# Shaping a minibinder for a cytochrome c domain

The target is a bacterial cytochrome c domain-containing protein: MLRQIFKHISKLFSLLVLTSLLACTNQSEPALQQSVTAPNKPVNYQRWYTTQQVEQGQALYTQYCQACHLANAKGTQSWKKRLEDGSFPPPPLNGTAHAWHHSLEVLMRVIHQGGIPMGGRMPAFGETLSDDEKRAVIAYFQSFWPDEIYQKWAQMNAR

The starting design is a 65-residue minibinder: SPKEWIYELFYEFMENHPEEFKEYVKEKVEDENPDEELTDEEMDEYIDGLSEEEKFEYFLSLLQI

Predicted structure:
Amino acid sequence: MLRQIFKHISKLFSLLVLTSLLACTNQSEPALQQSVTAPNKPVNYQRWYTTQQVEQGQALYTQYCQACHLANAKGTQSWKKRLEDGSFPPPPLNGTAHAWHHSLEVLMRVIHQGGIPMGGRMPAFGETLSDDEKRAVIAYFQSFWPDEIYQKWAQMNAR
Amino acid sequence: SPKEWIYELFYEFMENHPEEFKEYVKEKVEDENPDEELTDEEMDEYIDGLSEEEKFEYFLSLLQI
């Protein structure tokens, strides 16, 4: 269906080749800086967590997560590449990788169950951290998320 | 069982967050084909053509645990 439509469009464009000419807009656009003013306009979703949860989460992150996910939740530098055993190294949790694609419920379940059963290397923390402590860890690493990333996450999470 | 939990998570994600899945798959496809920018309709057709196993592999790579 779509391929047939493209064929017809291609035939129509053949007739116009003769007139094309000279309007190469060749601008070396000055590398303009448009200093993009940037903050996105104020967003509809406030951060769900409190400052107290972030502080508690920092302590828990330091104790249980930082050895693998590193300081400031920056993760392993080569996090996109599987290790030789087929597992992923610990990814960033600071909003630059895929953590923001997952709802709060999913993030909680990942911390609870870990990835060992699927051949990953993340241990289960369900016997170690309470639900409130898991939320606090999530609050801490979400505190690094730029507002644009947090807003995309919050919109998806609310659905 | 722990493997069953991951499949439950996959099915919940696909049902509740299909646009997030589409955005992720689009990113991976465009990384492999940098000169193409796929429309939403082309992405929908591509995803509809994937087997369940192929979708699950995308989900595992998105989850990274």

The site combines hydrophobic target residues (F88, V106, V110, M118) with histidines (H98, H101, H102) and basic side chains (K80, R82, R109). The binder meets it mainly through helix 1, helix 4 and the C-terminal tail. All structures and binding effects here, however plausible, are computed rather than measured.

Each step mutates the working design, the best so far.

## Step 1: P2D

Binder P2, in the N-terminal loop, rests against target P117. Does an aspartate here outperform the starting design?

Result: It does, by a wide predicted margin, and P2D is carried forward. D2 only grazes target P117, but binder E57 gains a salt bridge to target R82, and binder I65 reaches target M122. The benefit may therefore be indirect.

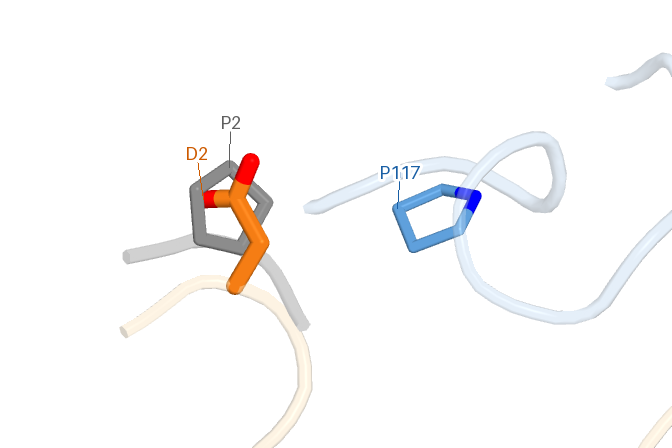
P2D beside target P117, with the old side chain gray, the new one orange and target residues blue. Only one of the repeated predictions is pictured each time, with dashes for its possible hydrogen bonds; some don't hold up in repeat predictions, and the text doesn't count them.

## Step 2: L63T

Binder L63, in helix 4, lies against target H102, V110 and M118. Would threonine tighten or loosen the grip?

Result: Loosen it greatly, the prediction says. Of those partners, T63 keeps only M118. A short, polar side chain probably cannot span the patch that leucine covers.

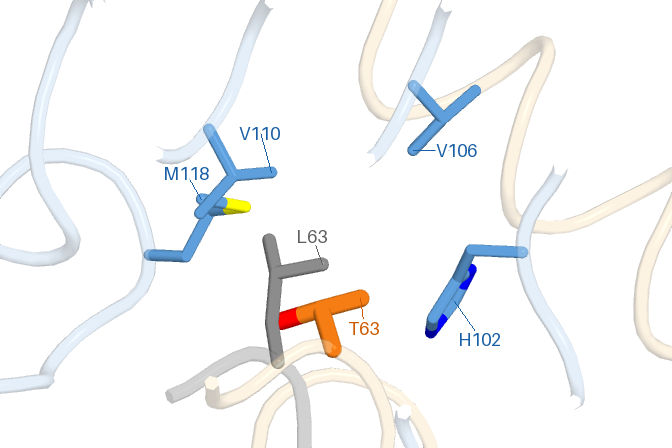
L63T among target H102, V106, V110 and M118.

## Step 3: W5Y

Binder W5, in helix 1, covers target R109, V110 and Q113. Is tyrosine, a smaller aromatic, predicted to be an improvement?

Result: No, a long stride backward. The variant cannot be placed reliably on the target, so its contacts are unknown. Tryptophan's broad double ring may be what this surface needs.

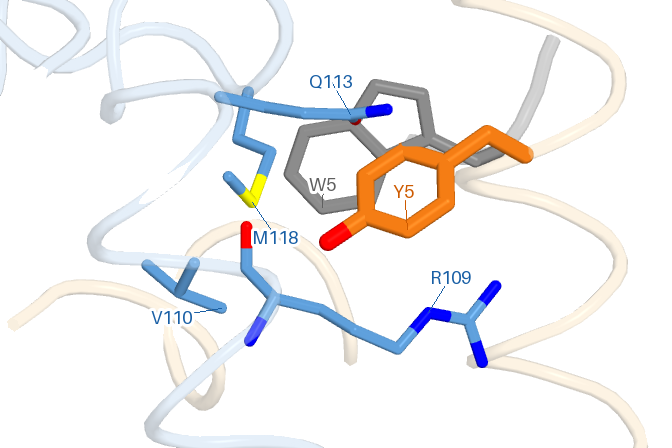
W5Y with target R109, V110, Q113 and M118.

## Step 4: W5D

Aspartate now replaces the same tryptophan, putting a negative charge where the ring meets target R109. Does this reduce affinity?

Result: Yes, predicted affinity falls sharply. D5 only brushes target R109 and Q113, and the binder shifts position. Both replacements suggest that a large contact surface matters here, and W5 stays.

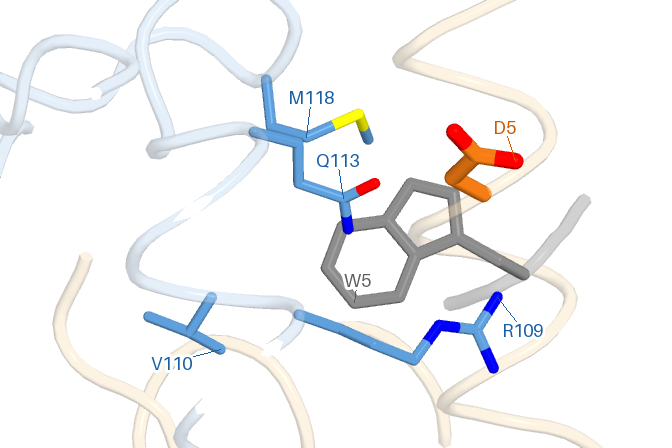
W5D with target R109, V110, Q113 and M118.

## Step 5: E20T/I65Y

Binder E20, in helix 2, hydrogen-bonds to target H101, while the terminal I65 sits in a pocket of target L93, A99, L107, V110 and M122. Do threonine and tyrosine in their places outperform the working design?

Result: No, the pair is predicted to do far worse, and no dependable binding arrangement emerges. Tyrosine may be too bulky and polar for the pocket, but the two effects cannot be separated.

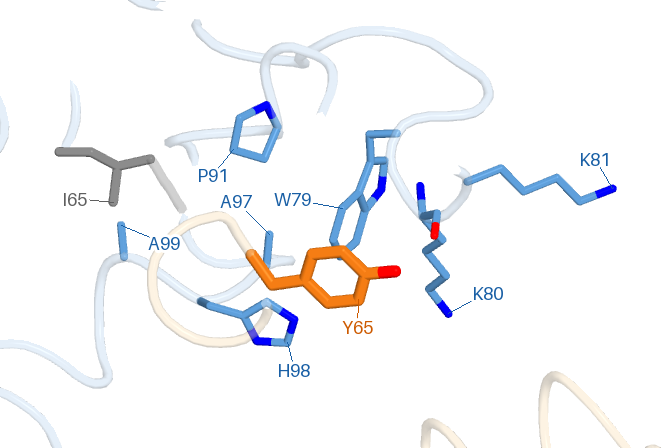
I65Y laid onto the earlier design's pose, near target residues including W79, P91, H98 and A99.

## Step 6: Q64T

Binder Q64, in the tail, touches target F88 and hydrogen-bonds to the backbone of target M118. Would threonine strengthen or weaken the hold?

Result: Weaken it, as modelled. T64 still meets F88 but loses the backbone bond, probably because it lacks glutamine's reach.

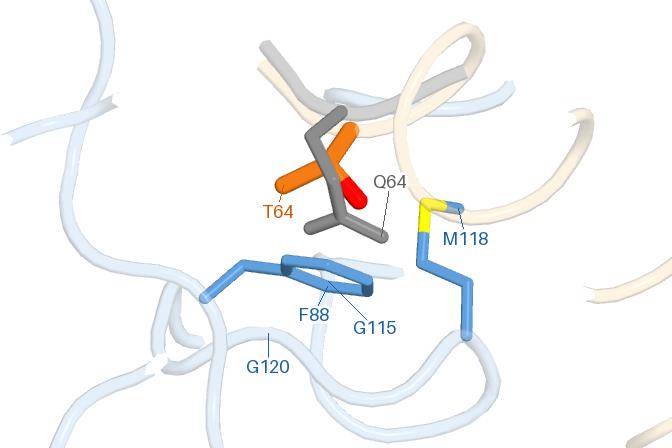
Q64T with target F88, G115, M118 and G120.

## Step 7: N16E

Binder N16, at the end of helix 1, makes glancing contact with target R159. Should we expect glutamate to be an improvement?

Result: No, it is a predicted setback. E16 finds no lasting partner, and binder E20 loses its hydrogen bond to target H101. These changes do not clearly explain the decline, but a nearby arginine evidently does not guarantee a salt bridge.

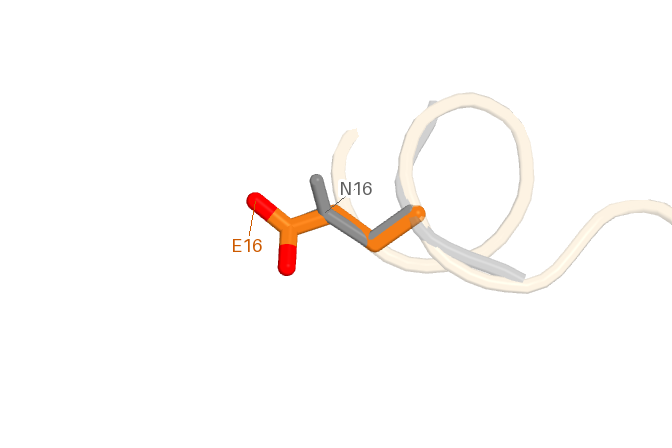
N16E with the old binder laid onto the new pose and no target residue close enough to draw.

## Step 8: E27H/L63H

Binder E27, in helix 2, forms a salt bridge with target K80, and binder L63 contacts target H102, V110 and M118. Does histidine at both positions lower affinity?

Result: Yes, computed affinity drops steeply, and the binder's placement is uncertain. Removing both a charge pair and a hydrophobic contact is a likely cause, though neither mutation is tested alone.

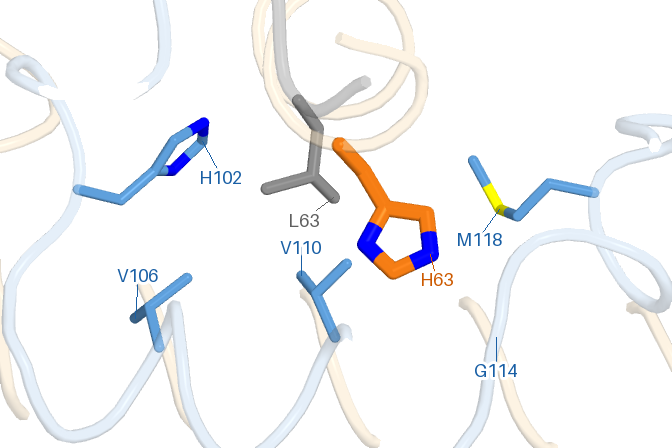
L63H near target H102, V106, V110, G114 and M118.

## Step 9: I65L

Binder I65 occupies the pocket of target L93, A99, L107, V110 and M122. Does its isomer leucine do better?

Result: No, predicted performance is on par, and I65 stays. Leucine meets the same residues, suggesting that the pocket accepts either branching pattern.

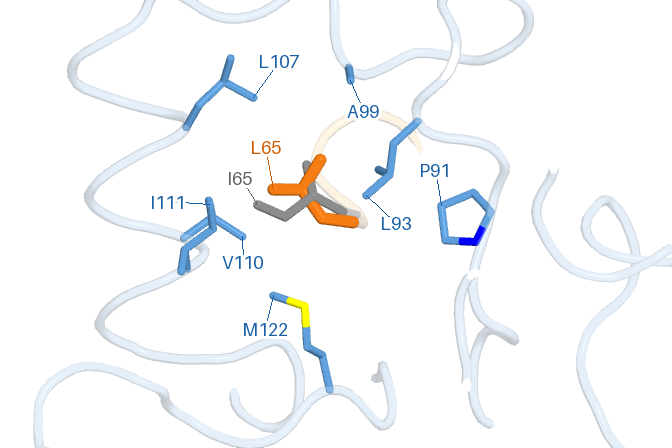
I65L among target L93, A99, L107, V110 and M122, with the old binder laid onto the new pose.

## Step 10: S61G

Binder S61, in helix 4, leans on target F88. Would glycine, with no side chain, tighten or loosen the grip?

Result: Tighten it, by prediction, so S61G joins the working design. G61 only skims target F88 and H98, while binder Q64 gains contact with target M118. Removing serine may let the tail settle closer. The hydrogen bond from binder E20 to target H101 disappears here too, so it seems dispensable.

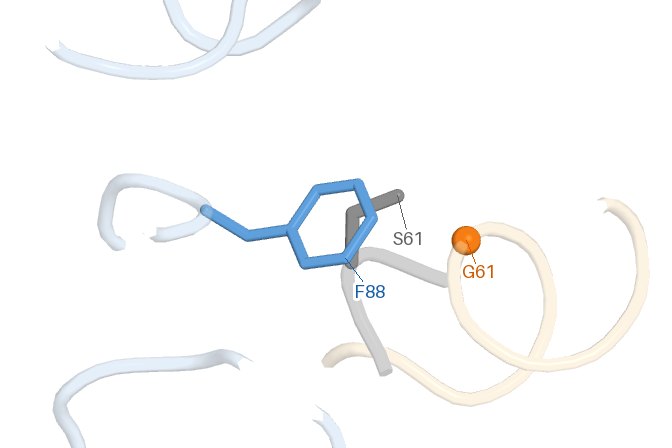
S61G beside target F88.

## Step 11: H17Y/K28I

Binder H17, in the loop after helix 1, lightly touches target M156 and R159. Binder K28, in helix 2, just reaches target K80. Are tyrosine and isoleucine, respectively, an improvement?

Result: Yes, a predicted improvement, and both are kept. Y17 settles against target M156, and I28 against target K80. The larger ring may suit methionine, and isoleucine removes a positive charge beside a lysine. Either or both could be responsible.

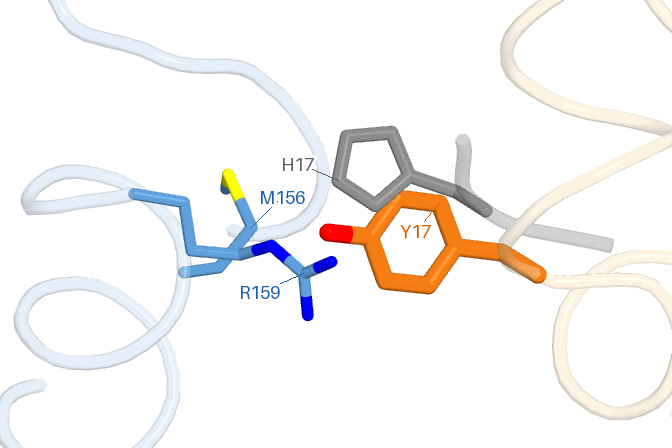
H17Y with target M156 and R159.

## Step 12: I65L

In the updated working design, binder I65 touches target I111 as well as its earlier pocket partners. Does leucine now reduce affinity?

Result: No, modelled affinity seems steady. L65 reproduces every contact, as one might expect from its matching size, and I65 is retained.

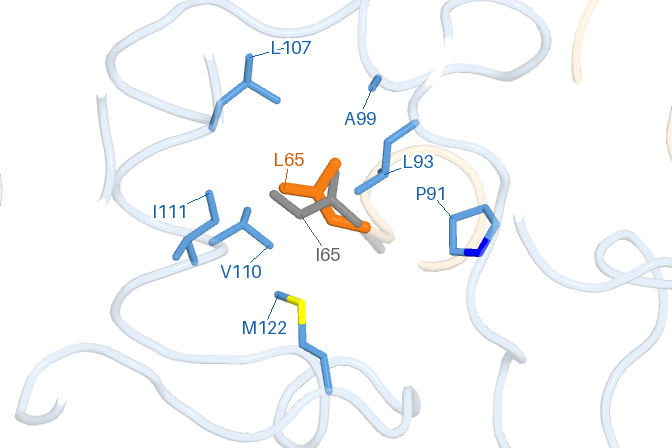
I65L among target L93, A99, L107, V110, I111 and M122.

## Step 13: L9Y

Binder L9, in helix 1, rests on target V106. Does tyrosine here outperform the working design?

Result: It does in the prediction, and L9Y is carried forward. Y9 keeps the V106 contact, lies against target H102 and hydrogen-bonds to it. The ring probably preserves hydrophobic contact while delivering a hydroxyl to the histidine.

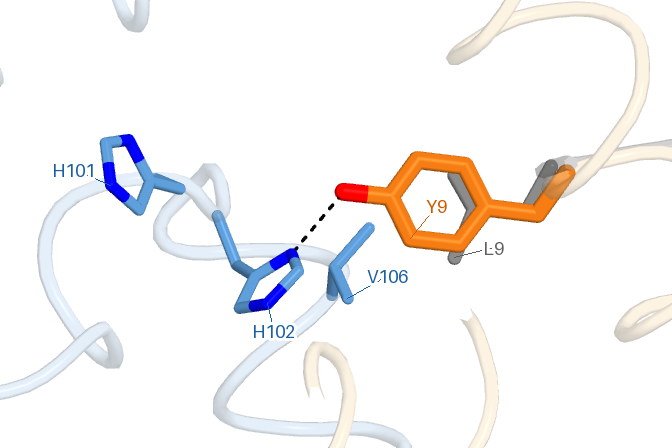
L9Y with target H101, H102 and V106.

## Step 14: Y9F/I65L

Phenylalanine removes the hydroxyl from binder Y9, which engages target H102 and V106, while leucine replaces binder I65 in its hydrophobic pocket. Would the pair strengthen or weaken the hold?

Result: Weaken it severely, as computed. F9 keeps V106 but loses both the bond and the contact with H102. L65 holds the pocket and adds target M122, so suspicion falls on the missing hydroxyl.

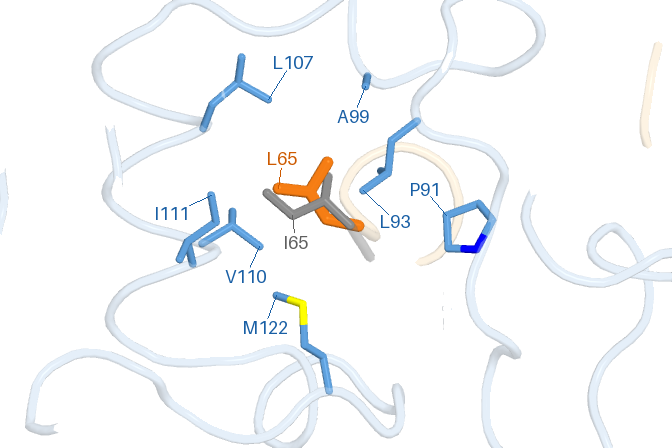
The I65L half of the pair, among target L93, A99, L107, V110, I111 and M122.

## Step 15: I65L

Now binder Y9 stays, and only I65, lying against target L93, A99, L107, V110 and I111, becomes leucine. Is this an improvement?

Result: No, the two are predicted to be roughly equal, and I65 remains. L65 again keeps the pocket and adds target M122. Since leucine alone changes little, the loss in step 14 most likely comes from Y9F.

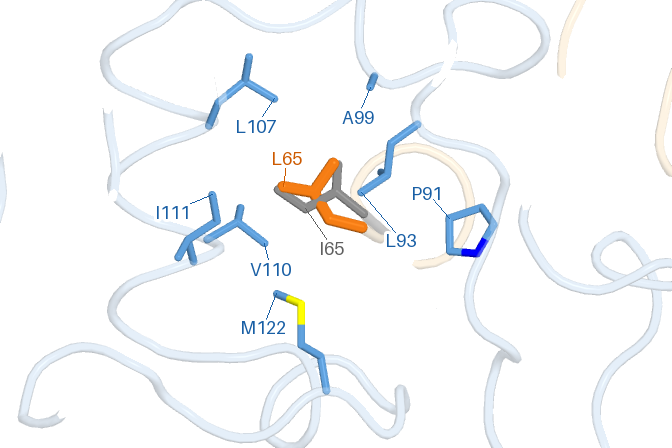
I65L alone, among target L93, A99, L107, V110, I111 and M122.

## Step 16: E36M

Binder E36, in the loop after helix 2, has no consistent partner on the target. Does methionine lower affinity?

Result: No, predicted affinity holds level, and the mutation is not kept. M36 finds no partner either, which probably explains why its chemistry matters little.

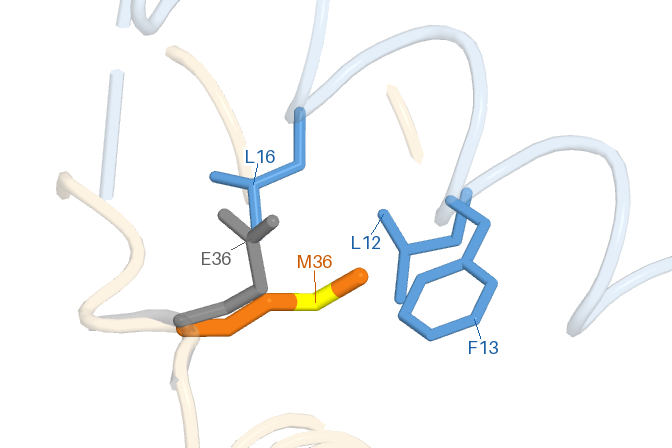
E36M with target L12, F13 and L16, the old binder laid onto the new pose.

## Step 17: E20S

Binder E20 now rests against target H101 without a hydrogen bond. Does the smaller serine do better?

Result: No, it is on par in the prediction, so E20 stays. S20 hardly reaches H101. Binder D2 gains a salt bridge to target R109 while binder W5 loses a hydrogen bond to target Q113, and such changes may offset each other.

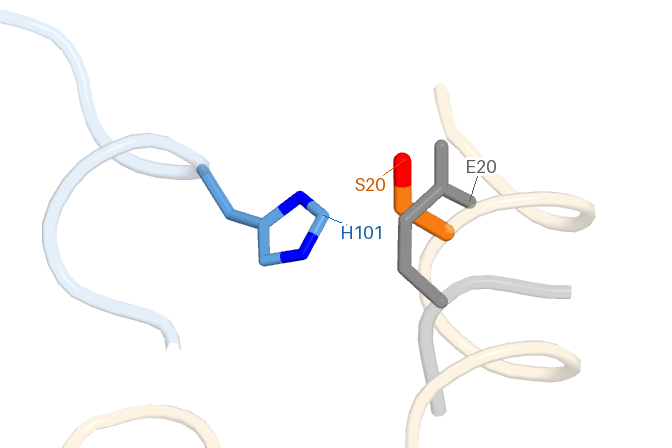
E20S beside target H101.

## Step 18: E42D

Binder E42, in helix 3, grazes target I5. Would the shorter aspartate tighten or loosen the grip?

Result: Likely neither, as modelled, and E42 is retained. D42 makes no lasting target contact, suggesting that the original touch contributes little.

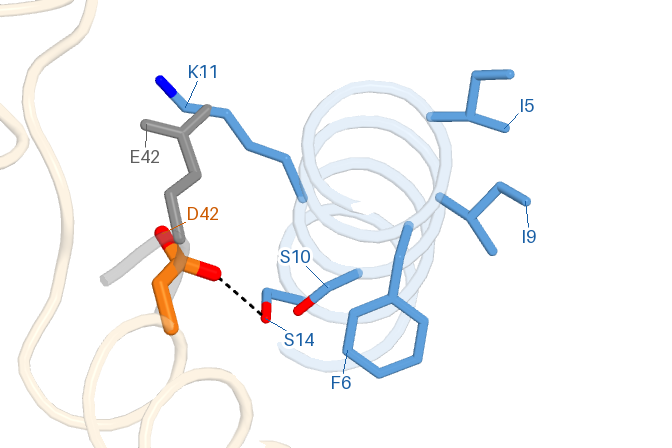
E42D with target residues including I5, F6 and I9.

## The design with P2D/L9Y/H17Y/K28I/S61G

The best design overall is predicted to bind far better than the start, with a confidently modelled interface: SDKEWIYEYFYEFMENYPEEFKEYVKEIVEDENPDEELTDEEMDEYIDGLSEEEKFEYFLGLLQI

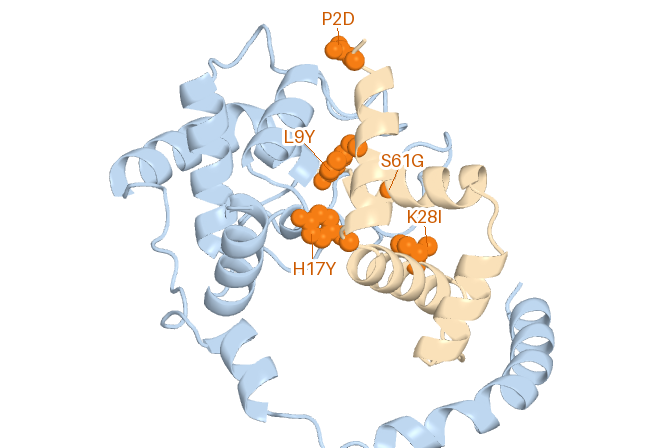
The final complex, with the target pale blue, the binder pale orange and side chains that differ from the start as orange spheres.

## What does this target want?

The predictions favor hydrophobic side chains gathered around target V110: tryptophan at binder position 5, leucine at 63, and isoleucine or leucine in the pocket at 65. They also favor polar groups with enough reach, namely binder Y9 bonding to target H102 and binder Q64 to the backbone of target M118.

Around this core, the favored binder has aspartate at 2, glycine at 61, and Y17 with I28, which are tested only together. Its acidic E27, D31 and E57 pair with target K80, K81 and R82, respectively, although no step isolates these bridges. E20S, E36M and E42D make little predicted difference.

The predictions argue against shrinking binder W5, putting a polar residue at 63, shortening Q64, placing glutamate at 16 or removing the hydroxyl of Y9. A bulky aromatic at 65 is also suspect, though that evidence comes from a double mutation.